# Designing a minibinder against a DUF2624 protein

The target is a DUF2624 domain-containing protein from Eubacteriales.

Target sequence: MDQNFFSQNPAFQNISPEKLAFLMNFMNQEKPNSSRDMMAFLMNFVTKAKNQNLSFTTDETDFIIQHLRQGLNPAEQQRIDRVLQMLRRKN

Starting binder sequence: MTKAQKFAKDVKKAYDKIFGGISGDDLKNKDLKKLIKEIKKLEKKYNDDDAKELAKYLVKFLKIDVNGKSIKNNLDAKIGYIALLVDALMD

Every structure and every effect on binding described here comes from computational prediction, not from measurement.

## Around the target's Arg36 and Met39

What does L27I do in a binder loop, where Leu27 touches the target's Met39 and hydrogen-bonds through its backbone to Arg36?

Prediction: The substitution is predicted to be neutral. Ile27 keeps both contacts and adds packing against the target's Arg36 and Met43, to no evident advantage. The starting binder remains the template, which changes only when a design outperforms it.

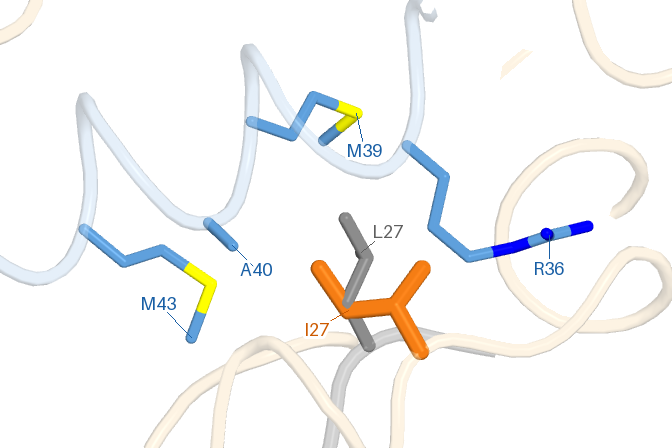
L27I beside the target's Arg36, Met39 and Met43, with the old side chain gray, the new one orange and target residues blue. These views use one predicted model apiece and draw its polar contacts as dashes; a bond that most other predictions lack is treated as absent in the text.

What about D65V in the binder's third helix, where Asp65 touches and hydrogen-bonds to the target's Ser35 and Arg36?

Prediction: It is predicted to improve binding greatly, and this design becomes the template. Val65 gives up the hydrogen bonds, still touches both residues and also reaches the target's Met39. A nonpolar side chain probably suits that methionine better than a carboxylate, which is costly to remove from water.

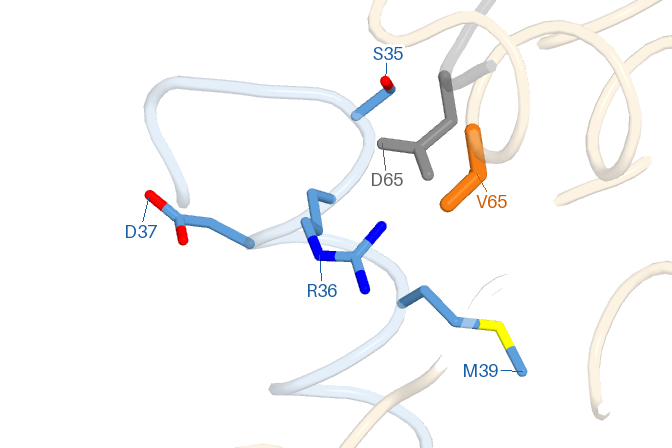
D65V with the target's Ser35, Arg36 and Met39.

## Along the binder's fourth helix

How does L75S fare, given that the binder's Leu75 rests against the target's Glu76 and Arg79?

Prediction: It is predicted to be harmless, and the template stays. Ser75 loses the target's Arg79 but hydrogen-bonds to Glu76, which also forms a salt bridge with the binder's Lys78. Polar contacts may offset the lost packing.

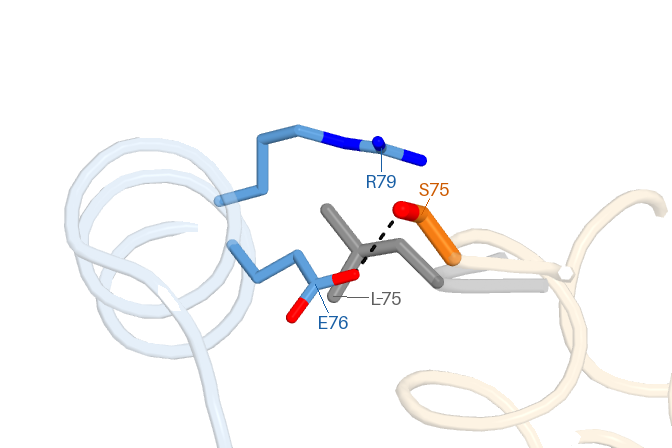
L75S with the target's Glu76 and Arg79.

What follows from I79A+D87F+M90I? The binder's Ile79 touches the target's Arg79, Ile80 and Val83, while the target's Arg89 pairs with binder Asp87 and touches binder Met90.

Prediction: Together they are computed to be neutral. Ala79 keeps only the target's Arg79, Phe87 meets the target's Leu87, and Ile90 has no lasting contact. Gains and losses could be cancelling.

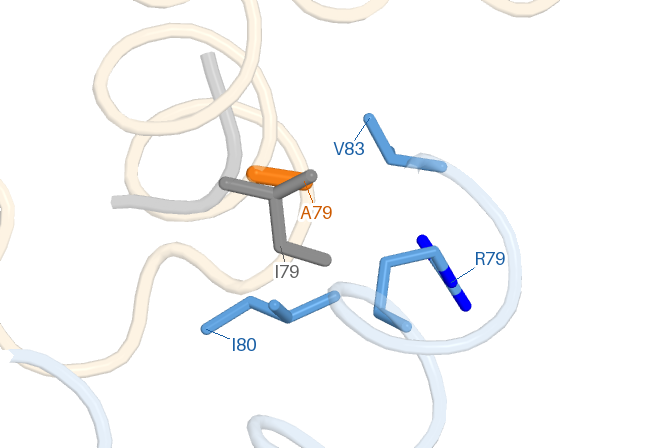
I79A with the target's Arg79, Ile80 and Val83.

What happens with L84R, where the binder's Leu84 lies against the target's Met39 and Leu42?

Prediction: This is predicted to be strongly deleterious. The complex can no longer be modelled reliably, so no new contacts can be given. A long, charged side chain is probably a poor match for this hydrophobic patch.

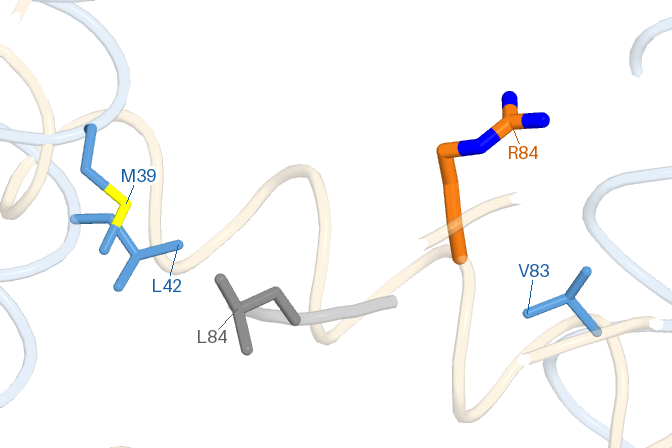
L84R laid onto the template's pose, with the target's Met39, Leu42 and Val83.

What is the effect of Y81E? The binder's Tyr81 touches the target's Met38 and Leu42 and hydrogen-bonds to the Met38 backbone.

Prediction: The design matches the template in silico. Glu81 only grazes those two residues, which suggests that the ring and its hydrogen bond are dispensable.

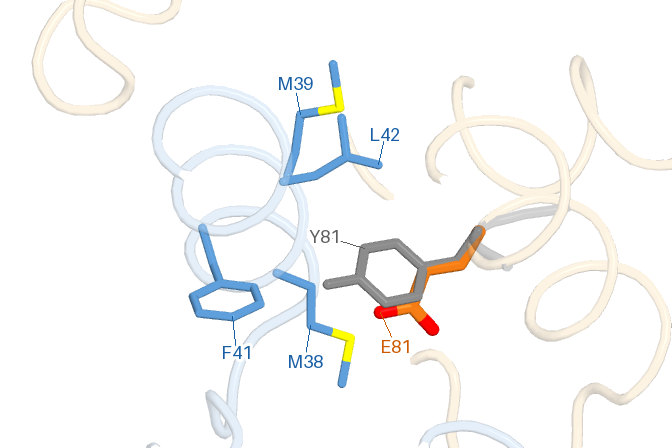
Y81E with the target's Met38 and Leu42.

And Y81L, which replaces the same tyrosine beside the target's Met38 and Leu42?

Prediction: Leucine is computed to be unfavorable. It touches only the target's Met38, and the binder's Phe61 loses contact with that residue. Glutamate causes similar losses without penalty, so the contacts do not explain the difference.

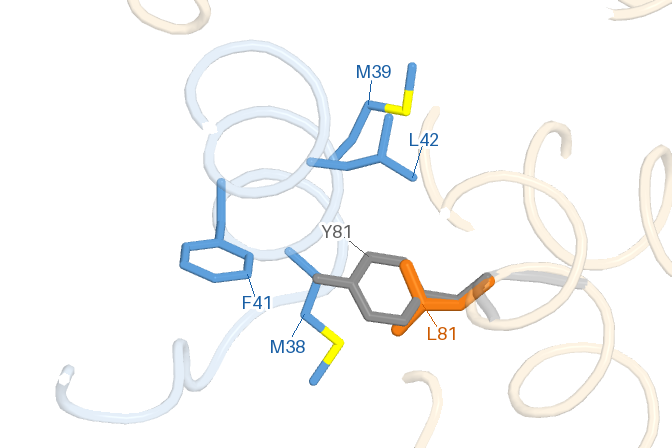
Y81L with the target's Met38 and Leu42.

## The binder's loops and neighboring helices

How does V65K+I71V+M90R compare? The binder's Val65 touches the target's Ser35, Arg36 and Met39, while binder Ile71 and Met90 touch the target's Met38 and Arg89, respectively.

Prediction: It underperforms in silico by a wide margin. Lys65 holds no stable contact, and Val71 touches the target's Ser35 and Met38. Arg90 reaches the target's Thr58, Thr61 and Leu87 but sits near the like charge of Arg89. Lost valine packing and charge repulsion are both plausible causes, though neither is isolated.

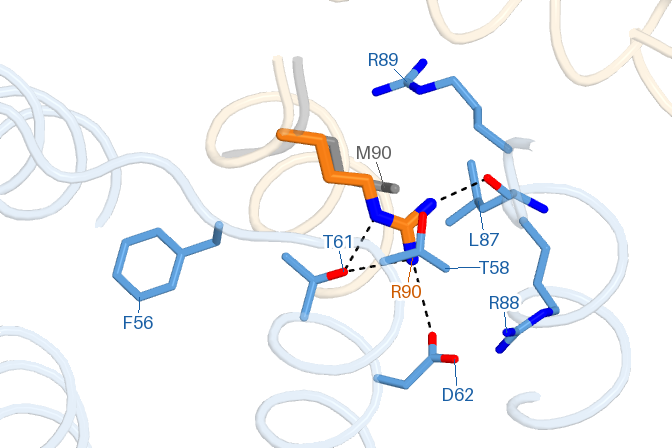
M90R with the target's Thr58, Thr61, Leu87 and Arg89.

What does L27K do, with the template's Leu27 lying against the target's Arg36, Met39 and Met43?

Prediction: Lysine is predicted to be harmless here. It keeps all three contacts and hydrogen-bonds to the backbone of the target's Arg36, despite their like charges. Its long aliphatic stem probably stands in for leucine.

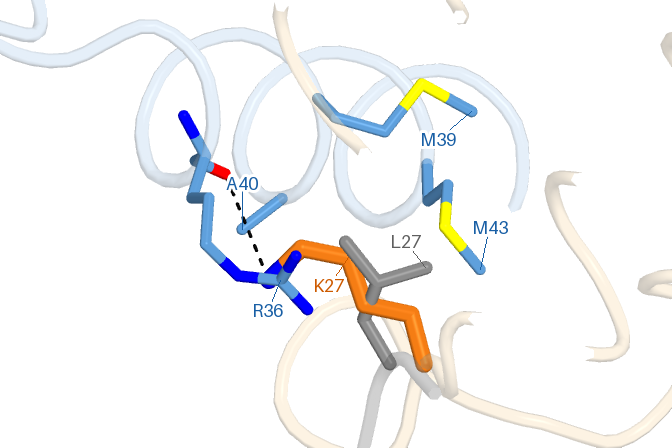
L27K with the target's Arg36, Met39 and Met43.

## Facing the target's C-terminal helix

What comes of Q5K+D50E+L75S? The binder's Gln5 hydrogen-bonds to the backbone of target Arg88, binder Asp50 pairs with target Arg82 and touches Met86, and binder Leu75 touches target Glu76 and Arg79.

Prediction: The set is predicted to be neutral. Lys5 keeps the hydrogen bond, Glu50 loses the salt bridge, and Ser75 again bonds to the target's Glu76. That salt bridge appears not to be essential.

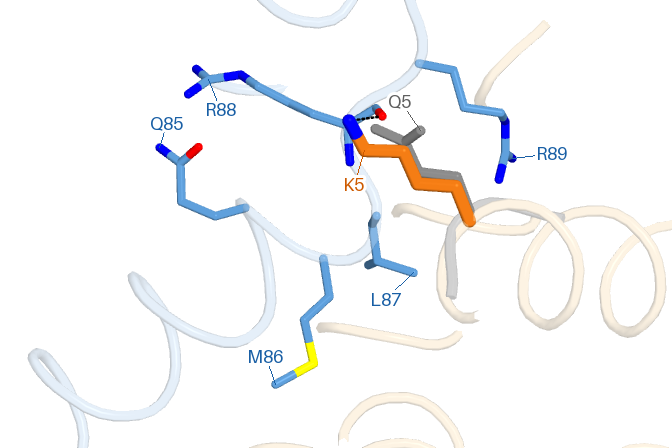
Q5K with the target's Met86 and Arg88.

What about D50F+I79Y+Y81T? These binder positions contact, in order, the target's Arg82 and Met86; Arg79, Ile80 and Val83; and Met38 and Leu42.

Prediction: The combination is predicted to impair binding severely. Phe50 trades its salt bridge for contact with the target's Val83, Tyr79 lies instead against the target's Leu68, Arg69 and Leu72, and Thr81 has no persistent partner. The bulky tyrosine may shift the binder, but any of the three could contribute.

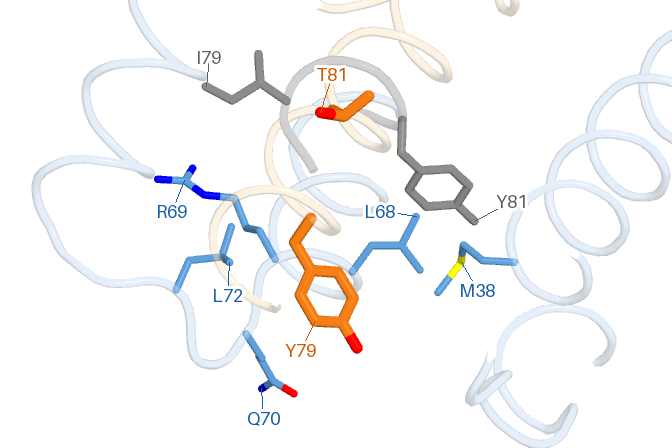
I79Y and Y81T with the target's Met38, Leu68, Arg69 and Leu72, the old binder laid onto the new pose.

How does I79D fare alone, replacing the binder's isoleucine against the target's Arg79, Ile80 and Val83?

Prediction: It is predicted to be harmful. Asp79 retains only the target's Ile80. Since alanine is tolerated here, at least in combination, the likely problem is charge beside a nonpolar surface more than reduced size.

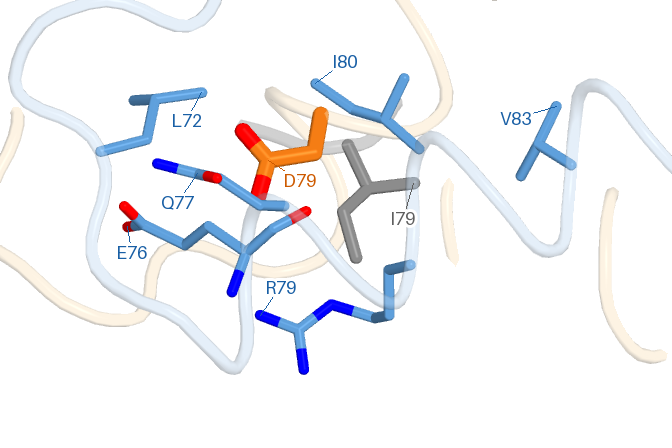
I79D with the target's Arg79, Ile80 and Val83.

What does L75S+V86E+D87M do? The binder's Leu75 touches target Glu76 and Arg79, binder Val86 touches target Thr61 and Ile65, and binder Asp87 pairs with target Arg89.

Prediction: This design outperforms the template in silico, and all three substitutions carry forward. Ser75 bonds to the target's Glu76. Glu86 forms a salt bridge with the target's Arg88 and lies along its Ile65, Leu84 and Leu87, while Met87 also meets that Leu87. L75S alone is neutral, so the gain probably involves one or both of the others.

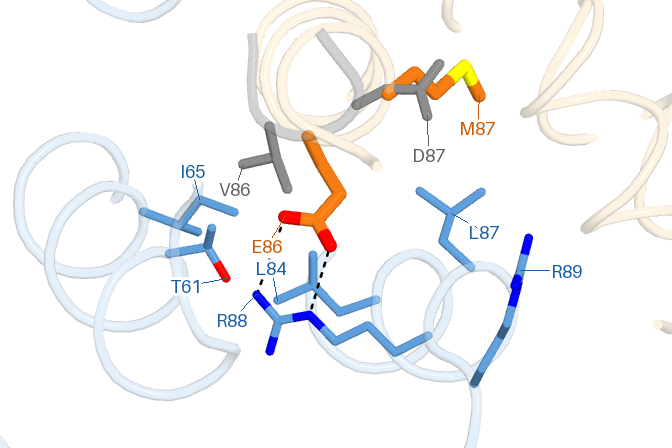
V86E and D87M with the target's Ile65, Leu84, Leu87 and Arg88.

Does M87I matter, where the binder's Met87 now touches the target's Leu87?

Prediction: The exchange is computed to be neutral, and methionine stays. Ile87 keeps the same partner, so either nonpolar shape seems to serve.

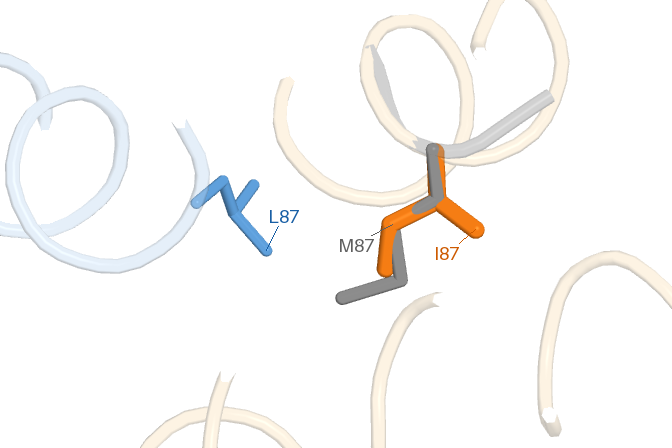
M87I with the target's Leu87.

## Around the target's Leu42 and Phe45

What is the effect of L84A on the binder leucine that touches the target's Met39 and Leu42?

Prediction: Alanine is predicted to be deleterious. It loses the target's Met39 and scarcely reaches Leu42. A methyl group is probably too small to fill the space that leucine occupies.

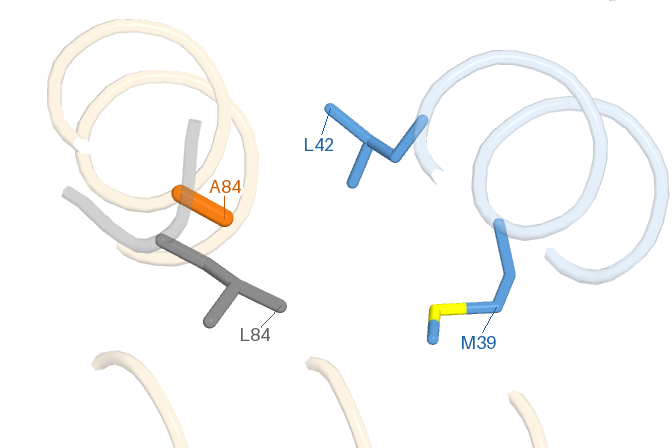
L84A with the target's Met39 and Leu42.

And L85F next door, where the binder's Leu85 touches the target's Leu42 and Phe45?

Prediction: Phenylalanine is predicted to be beneficial and joins the template. It keeps both contacts and adds the target's Phe41, Ile64 and Leu68. The larger ring likely fills this hydrophobic, partly aromatic pocket more completely.

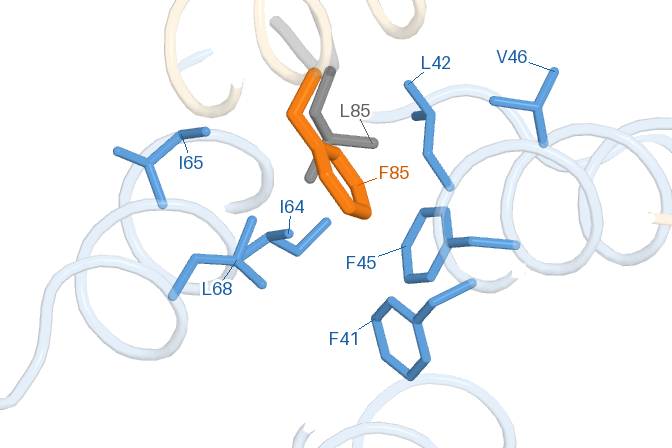
L85F with the target's Phe41, Leu42, Phe45, Ile64 and Leu68.

## Across the binding face

What does L54I change, given that the binder's Leu54, in the third helix, touches the target's Val83 and Met86?

Prediction: It is predicted to be neutral. Ile54 keeps the target's Met86 and exchanges Val83 for Leu87, apparently an even trade.

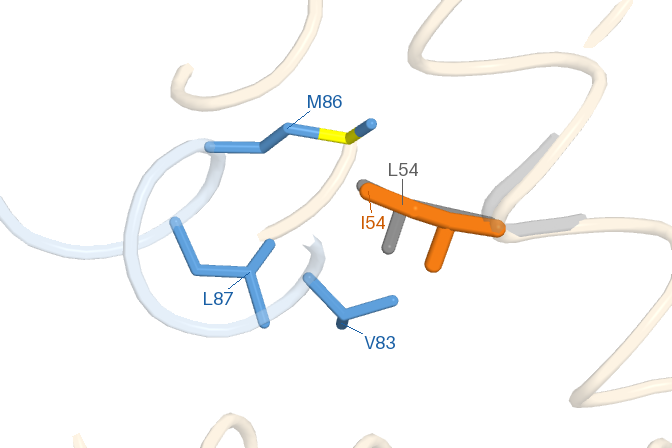
L54I with the target's Val83, Met86 and Leu87.

How about K28N in a binder loop, where Lys28 only brushes the target's Arg36?

Prediction: The design performs like the template in silico. Asn28 makes equally little contact, so this position probably contributes little.

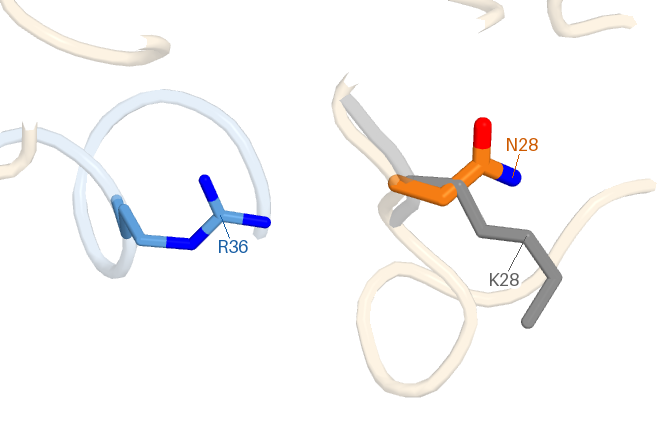
K28N with the target's Arg36.

What results from D76N+L84P+D91T? The binder's Asp76 pairs with target Arg79, binder Leu84 touches target Met39 and Leu42, and binder Asp91 grazes target Ser55 and Phe56.

Prediction: The set is computed to be highly unfavorable. Asn76 replaces the salt bridge with a hydrogen bond, Pro84 keeps only the target's Leu42, and Thr91 just skims the target's Ser55. Proline may distort the binder's fourth helix, although its effect is not isolated.

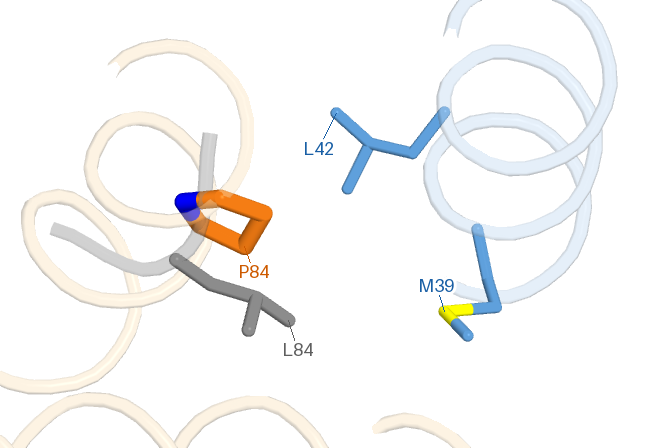
L84P with the target's Met39 and Leu42.

## The whole interface

The best design overall carries D65V+L75S+L85F+V86E+D87M. It far outperforms the starting binder in silico, and its interface is modelled with confidence.

Final binder sequence: MTKAQKFAKDVKKAYDKIFGGISGDDLKNKDLKKLIKEIKKLEKKYNDDDAKELAKYLVKFLKIVVNGKSIKNNSDAKIGYIALFEMALMD

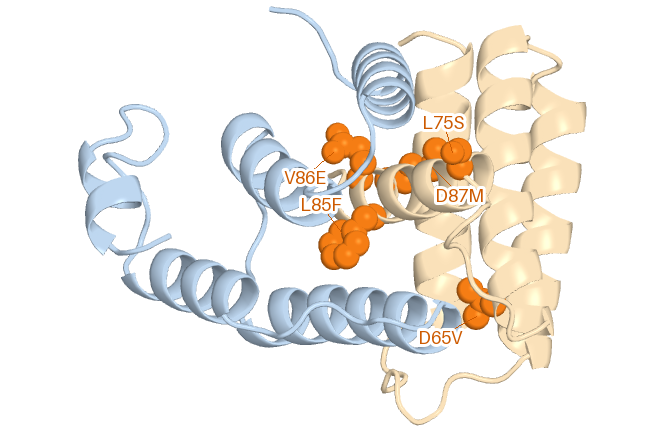
The final complex, with the target pale blue, the binder pale orange and side chains that differ from the start as orange spheres.

What does this target want from a binder?

The predictions favor nonpolar side chains against the target's Met39, Leu42 and Phe45. On the binder, that means valine over aspartate at 65, a full-sized leucine at 84 and an aromatic ring at 85. The binder's Tyr15, Phe19, Phe61, Ile79, Ile82 and Leu89 extend this hydrophobic face in the model, though only Ile79 among them is varied. Near the target's Leu87 and Arg88, the predictions favor binder Glu86 with a nonpolar residue at 87, a pairing assessed only alongside Ser75. Binder positions 27, 28, 54 and 75 tolerate the alternatives tried.

The predictions argue against arginine or alanine at binder position 84, aspartate at 79 and leucine at 81. Proline at 84, lysine at 65, tyrosine at 79 and arginine at 90 are also suspect, but only on the evidence of combined substitutions.